# Designing a nanobody against a UPF0033 domain

The target is a UPF0033 domain-containing protein from Comamonadaceae.

Target sequence: MSGPNHNQRETPANQATPELDARGLGSPLPVLRAHRAMRELLPGEQLRVLTSHPQTVTEFQLLAKHVPGCELLSQEEREGSFVHLLLRRR

Starting nanobody, numbered sequentially along the chain: QVQLQESGGGLVQAGGSLRLSCAASGRTISDYVMGWYRQAPGKERELVATISSGGNTFYADSVRGRFTIARDNAKNTVYLQMNSLNPEDTAVYYCNAEDYDFGEEEYYSYWGQGTQVTVSS

Modelled complex:
């Protein structure tokens, strides 16, 4: 699977969404790491980011506003952590 | 500079509803992330709900399914509809507006003065 060319996106590609665990990191590190990880995705792929601090909620909303091709699909609180789902559109 | 003024707080019985309003002036809120926070006596201020400039919402677990945040950019106002209230919702509720200015590389955060919500059993 690693390194397939894009003409085969419908088959495999980790049917699981990649996850970035940024829990325990202070601002702005979770957003910076999420931005870097988004650059590694193919267009149409998603990234799930885990964070610990409620301030990351608005920080990820601002990330999606300011980074072309980055879309924030959802955010939820889960067991004292925060889960942000990002989509790379371009 | 954005000025924020909350209204709509008051005393309500458990199981009841209230709608809070946050009227903004000075600038339009269309580009801001808007939020509601609350602070109960002796506790830290906590995030309740946010709505991004693109309309994405977030709700704290304690209020999900009961509260709804909405923005009306034409009226420069953000609302918090609070249903199925219980005594644990008693707090001062604050409106917040946040943005990042790439041109000046500055983070902006503005707060209202708060409105009291008291839920009696």
């Amino acid at each position: 699977m690693s390194g397939p060319n894009h003409n085969q996106r419908e088959t495999p590609a980790n049917q699981a969404t990649p996850e970035l665990d940024a829990r325990g990191l202070g601002s702005p590190l979770p957003v910076l790491r999420a931005h870097r990880a988004m650059r590694e995705l193919l267009p149409g792929e998603q990234l799930r980011v885990l964070t610990s601090h409620p301030q990351t909620v608005t920080e990820f909303q601002l990330l999606a506003k300011h980074v072309p091709g980055c879309e924030l699909l959802s955010q939820e609180e889960r067991e004292g952590s925060f889960v942000h789902l990002l989509l790379r559109r371009r | 500079q954005v000025q924020l003024q909350e209204s709509g707080g008051g005393l309500v019985q458990a199981g009841g509803s209230l709608r809070l309003s946050c009227a903004a002036s000075g600038r339009t809120i269309s580009d801001y992330v808007m939020g509601w926070y609350r602070q109960a006596p002796g506790k830290e201020r906590e995030l309740v709900a946010t709505i991004s400039s693109g309309g994405n919402t977030f709700y704290a677990d304690s209020v999900r399914g009961r509260f709804t945040i909405a923005r009306d950019n034409a009226k420069n106002t953000v609302y918090l509809q609070m249903n199925s209230l219980n005594p644990e919702d008693t707090a001062v509720y604050y409106c917040n507006a946040e943005d990042y200015d790439f041109g000046e590389e500055e983070y902006y955060s503005y707060w209202g003065q708060g409105t009291q919500v008291t839920v009696s059993s």

All structures and binding effects here are computational predictions, with no experimental measurements behind them.

## CDR3 and the target's His66

In simulations of the complex, the I51T/F102W variant is predicted to bind more favorably than the starting nanobody and becomes the working design. In CDR3, Trp102 rests against the target's His66 as Phe102 did, but with a larger ring system. In CDR2, position 51 only grazes the target's Gln61 before and after, while the binder's Asn56 gains packing against Gln61 and Leu72. Neither change can be credited alone.

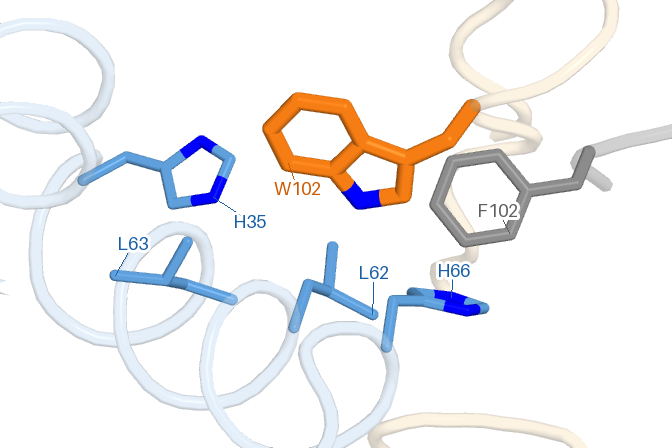
F102W beside the target's His35, Leu62, Leu63 and His66, with the old side chain gray, the new one orange and target residues blue. The close-ups each come from a single predicted structure, whose polar contacts are dashed; a bond that most other predictions lack is treated as absent in the text.

## CDR2 and its neighboring loops

The F58I form is predicted to grip the target far less tightly. The binder's Phe58 lies across the target's Val57, Gln75, Glu76, Glu77 and Phe82, bridging helix and strands. With isoleucine, no reliable binding arrangement emerges, suggesting that a branched side chain cannot replace the flat ring.

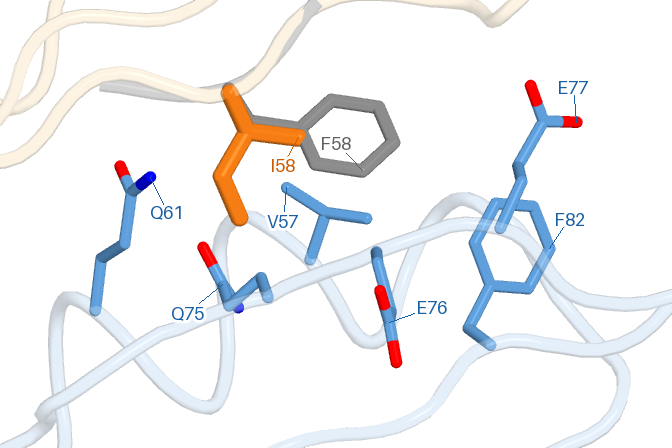
F58I laid onto the earlier design's pose, near the target's Val57, Gln75, Glu77 and Phe82.

For Y32D/T51Y/D99S, predicted affinity declines sharply, and the binder cannot be placed with confidence. Its Tyr32 and Thr51 had only brushed the target, whereas Asp99 made a salt bridge to the target's Lys65 and a hydrogen bond to His66. Serine cannot form a salt bridge, but any of the three changes could be responsible.

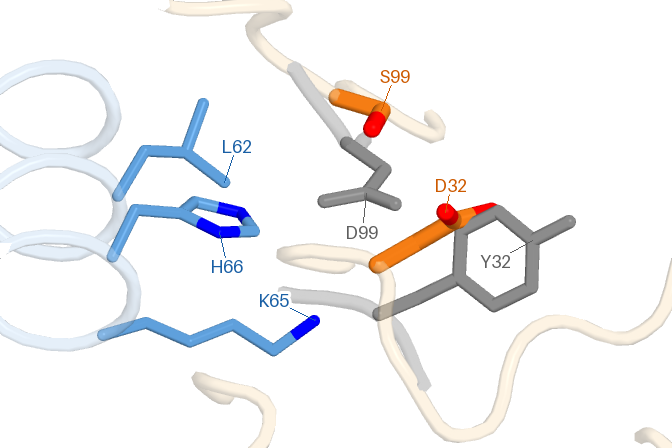
D99S and Y32D with the target's Leu62, Lys65 and His66.

With D31G/V33S in CDR1, computed affinity stays about level, and the working design is kept. Gly31 preserves the hydrogen bond to the target's Lys65, which uses the binder's backbone. Val33 packed against the target's Thr58, Gln61 and Leu62; Ser33 keeps Thr58 and hydrogen-bonds to Gln61. The polar contact may offset the lost packing.

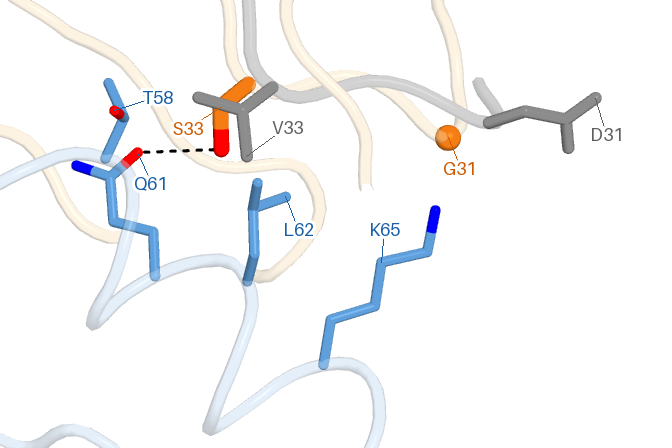
V33S and D31G with the target's Thr58, Gln61, Leu62 and Lys65.

Owing to E98L/S109D in CDR3, the modelled complex weakens. Leu98 packs against the target's Thr58, Glu59 and Leu62 but cannot make Glu98's hydrogen bond to Thr58. Position 109 has no lasting contact either way. The binder's Asp99 salt bridge and Tyr100 backbone bond also disappear, so the extra packing may come at the cost of the loop's overall fit.

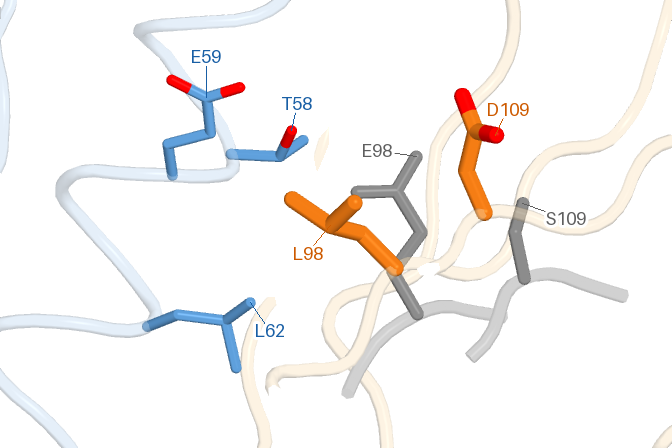
E98L and S109D with the target's Thr58, Glu59 and Leu62.

The N56W variant is predicted to bind less favorably than the working design. The binder's Asn56 hydrogen-bonded to the backbone of the target's Leu72. Tryptophan bonds to Gln75 instead and extends its packing to Arg9, Leu73 and Ser74. The binder shifts, and its Tyr100 loses the bond to the target's His66. Touching more surface need not mean fitting better.

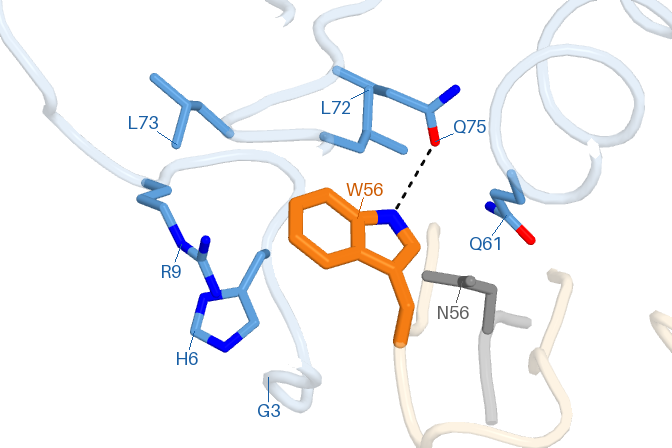
N56W among the target's Arg9, Gln61, Leu72, Leu73 and Gln75.

The N56K/F58L/D99Q form has a much looser predicted grip, with no dependable pose. It replaces the asparagine bonded to the target's Leu72, the ring lying on Val57 and Phe82, and the charge paired with Lys65. Their separate costs cannot be told apart.

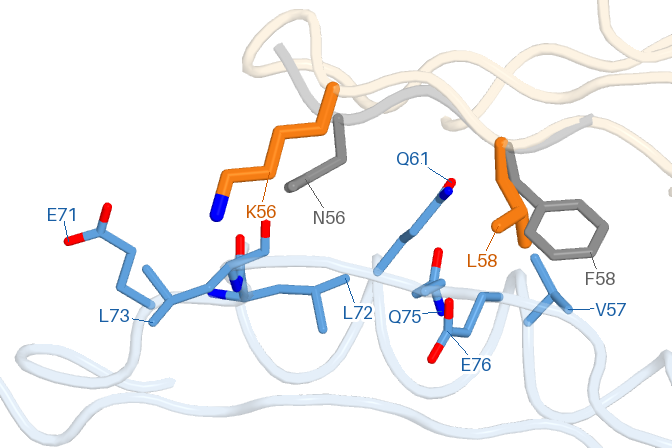
F58L and N56K laid onto the earlier design's pose, near the target's Val57, Gln61, Leu72 and Gln75.

For N56Y, expected affinity falls below that of the working design. Tyrosine still packs against the target's Gln61 and Leu72 but loses the bond to Leu72's backbone. Tryptophan lost it too, suggesting that a compact amide suits this strand better than a large ring.

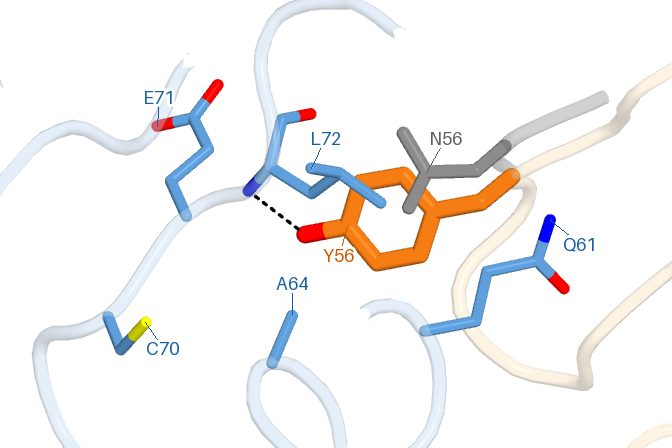
N56Y near the target's Gln61, Ala64, Glu71 and Leu72.

With T50D/Y100Q, computed affinity is greatly diminished, and no trustworthy complex forms. The binder's Thr50 hydrogen-bonded to the target's Gln61, and Tyr100 bonded through its backbone to His66. Aspartate may bring an unpaired charge into the interface, though the change at 100 could also contribute.

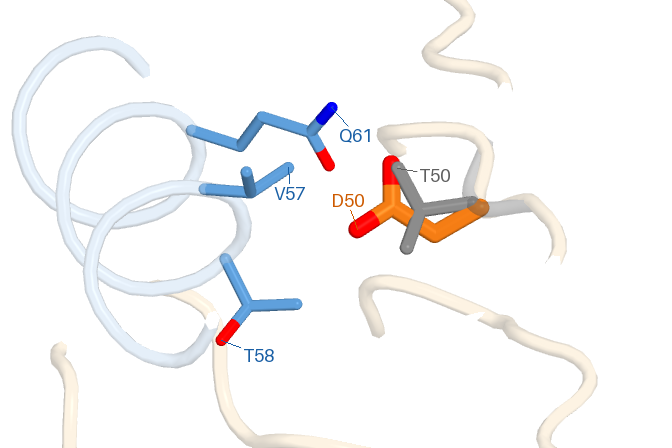
T50D laid onto the earlier design's pose, beside the target's Val57, Thr58 and Gln61.

F58V weakens the modelled complex severely, leaving the binder's position uncertain. Valine is smaller still than isoleucine and probably cannot span the surface from the target's Val57 to Phe82 that the ring covered.

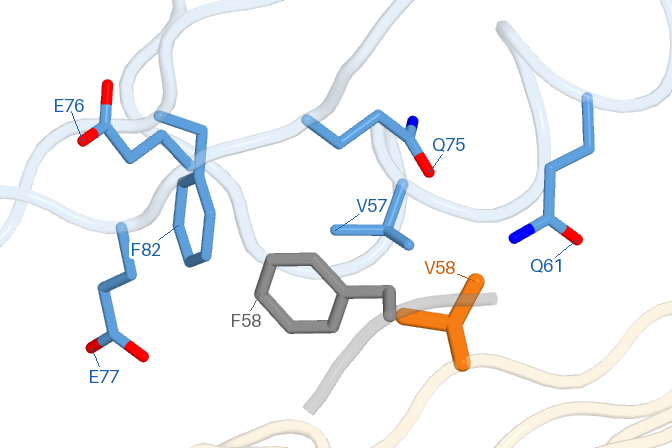
F58V facing the target's Val57, Gln75, Glu77 and Phe82.

## The loops facing the target's Gln61 to His66 and the nearby strands

In simulations, the Y100H variant is predicted to bind more favorably and becomes the working design. His100 only skims the target's Leu62 and His66, giving up Tyr100's backbone bond, and the binder's Glu98 loses its bond to Thr58. Meanwhile the binder's Asp101 gains packing on His66, and Trp102 on the target's Val31. The smaller ring may let its CDR3 neighbors settle better.

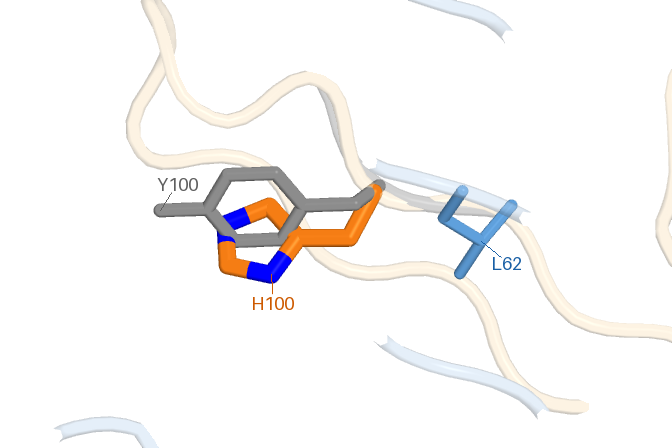
Y100H beside the target's Leu62.

The F58Y form is predicted to hold the target far less tightly. Tyr58 keeps the target's Val57, Gln75 and Phe82 but loses Glu76 and Glu77. The binder's Ser52 and Asp101 also lose packing, and its Asp99 salt bridge breaks. With the isoleucine and valine results, this suggests a site that needs a ring but accommodates an added hydroxyl poorly.

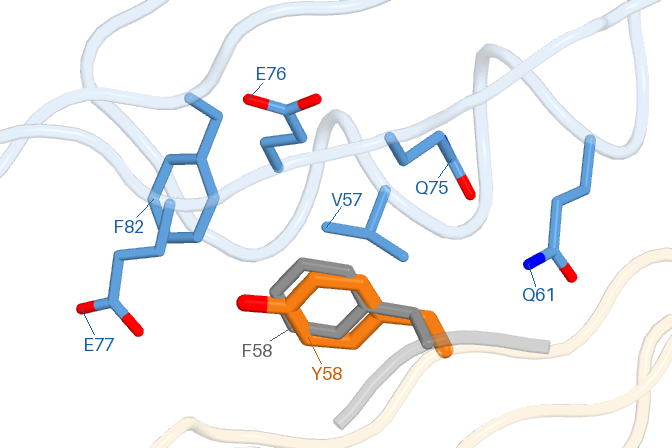
F58Y with the target's Val57, Gln75, Glu76, Glu77 and Phe82.

For S53R/T57I in CDR2, predicted affinity drops steeply, and no convincing pose is found. The binder's Ser53 lay at the fringe of the target's Lys65, and Thr57 at the fringe of Gln61. Arginine puts a long, positive side chain near that lysine, so repulsion or crowding is plausible, though unproven by this pair.

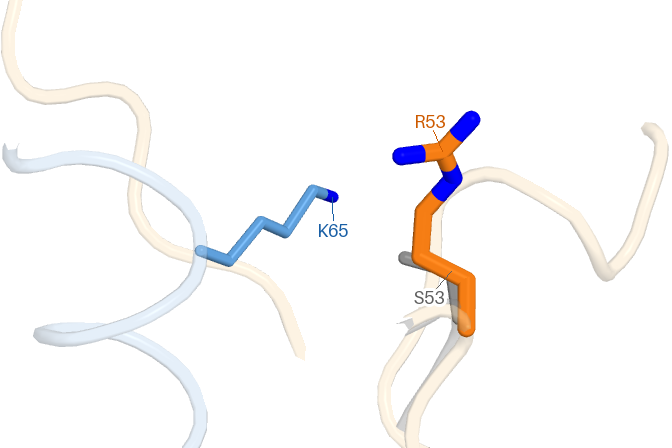
S53R beside the target's Lys65.

With S53P/T57N/F58L, computed affinity is again far lower, without a reliable complex. The binder loses the ring that covered the target's Val57 and Phe82, which fits the earlier results at 58. Proline may also distort CDR2, and the role of Asn57 is unresolved.

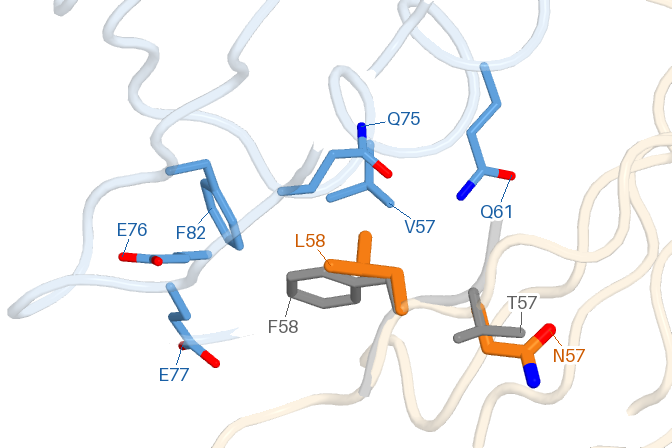
F58L and T57N laid onto the earlier design's pose, near the target's Val57, Gln61, Gln75 and Phe82.

Owing to D101E, the predicted complex weakens. Glutamate keeps aspartate's charge and its packing on the target's His66, while the binder's Glu98 loses packing on Thr58. The extra length may nudge CDR3, but the contacts explain little.

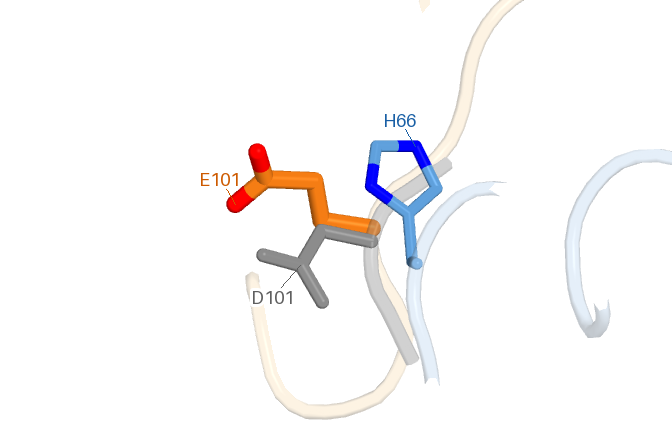
D101E beside the target's His66.

The H100L/W102F variant is computed to bind about as favorably as the working design and is not adopted. Leu100 packs on the target's Pro28 and Leu62, where histidine made little contact. Trp102 lay against the target's Pro28, Val31, Glu59 and Leu63; Phe102 covers Val31, Leu32, His35, Leu62, Leu63 and His66. The target's Lys65 exchanges the binder's Asp31 and Asp99 for Ser30 and Ser53. Gains and losses appear to balance.

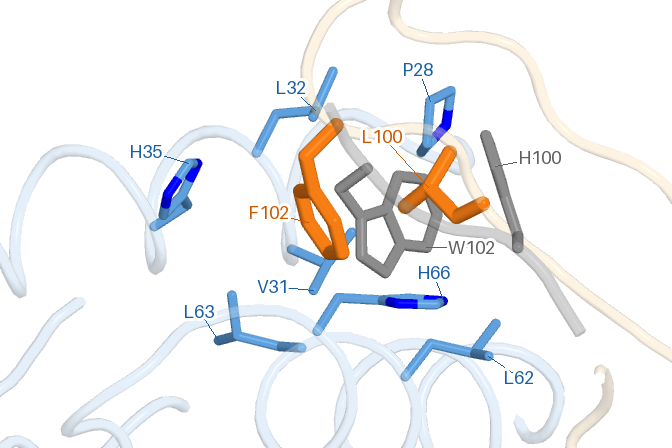
W102F and H100L with the target's Pro28, Val31, Leu32, His35, Leu62, Leu63 and His66.

The T57I/G103A/S109Q form is expected to grip about as tightly as the working design, which stays in place. Ile57, like threonine, only grazes the target's Gln61, and positions 103 and 109 make no persistent contact before or after. The binder's Glu98 regains its bond to the target's Thr58, while Phe58 loses Glu77. Since Ile57 is tolerated here, arginine becomes the likelier problem in S53R/T57I.

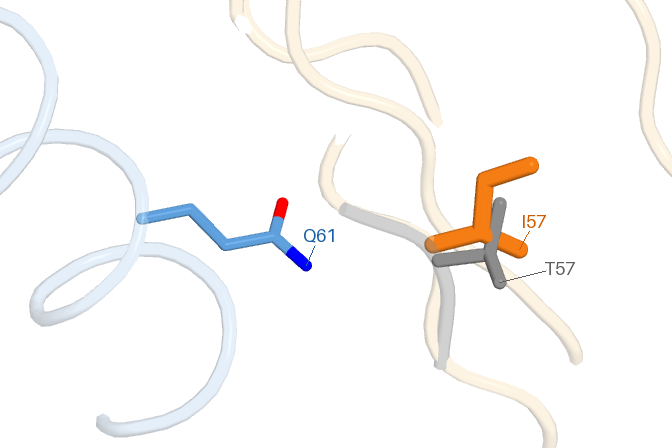
T57I beside the target's Gln61.

For T57I/D99E/G103A, predicted affinity improves, and this becomes the working design. Ile57 and Ala103 again contribute little direct contact. Glu99 gives up Asp99's bonds to the target's Lys65 and His66 and merely brushes Leu62. Lys65 now hydrogen-bonds to the binder's Ser53 and to the backbone of Ser30 in place of Asp31. Comparison with the previous design points toward D99E, although the two also differ at 109. The salt bridge appears replaceable.

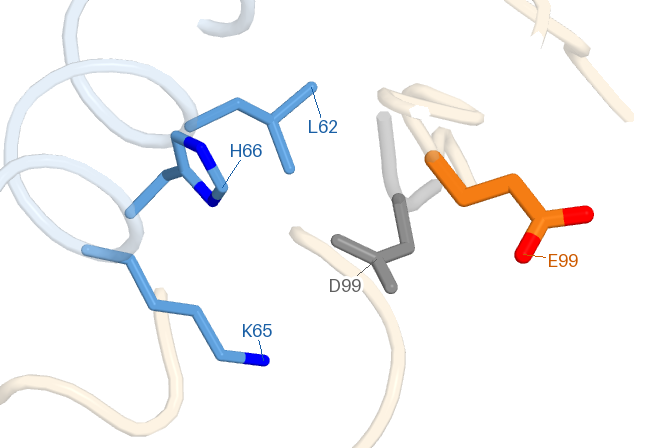
D99E with the target's Leu62, Lys65 and His66.

With Y32I, computed affinity is greatly reduced. The binder's Tyr32 had only a glancing contact with the target's Lys65, and isoleucine has no stable one, while the binder's Glu98 and Tyr107 actually gain packing. These contacts do not explain the loss; the tyrosine may support the shape of the binding loops.

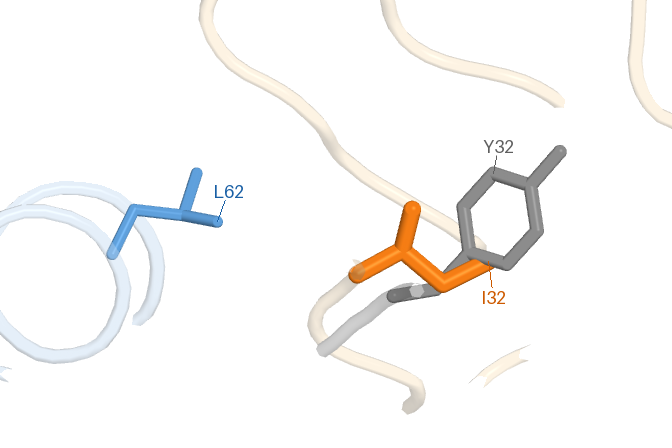
Y32I with the target's Leu62.

## The whole interface

The best design carries I51T/T57I/D99E/Y100H/F102W/G103A. It is predicted to bind far better than the starting nanobody, through a confidently modelled interface.

Final sequence: QVQLQESGGGLVQAGGSLRLSCAASGRTISDYVMGWYRQAPGKERELVATTSSGGNIFYADSVRGRFTIARDNAKNTVYLQMNSLNPEDTAVYYCNAEEHDWAEEEYYSYWGQGTQVTVSS

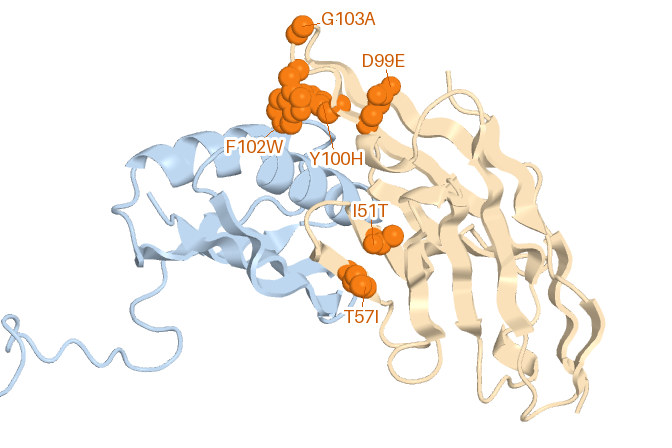
The final complex, with the target pale blue, the binder pale orange and side chains that differ from the start as orange spheres.

The predictions favor phenylalanine at binder position 58, spanning the target's Val57, Phe82 and the strand from Gln75 to Glu77. Nearby, they favor Asn56 for its bond to the target's Leu72 backbone. Along the target's helix, small polar binder residues supply hydrogen bonds, Thr50 to Gln61 and Ser53 to Lys65, with the Ser30 backbone also engaging Lys65. The binder's Val33 and framework Leu47 add nonpolar packing.

In CDR3, the favored arrangement has an aromatic residue at 102 against the target's Leu63 and His66, Tyr107 on Glu59 and Leu62, and Glu98 bonded to Thr58. Histidine is preferred to tyrosine at 100 and aspartate to glutamate at 101, while a salt bridge from 99 is not required.

The predictions argue against aliphatic residues or tyrosine at 58, large rings at 56 and, less certainly, charges at 50 or 53. They also favor keeping Tyr32, which matters despite having almost no contact with the target.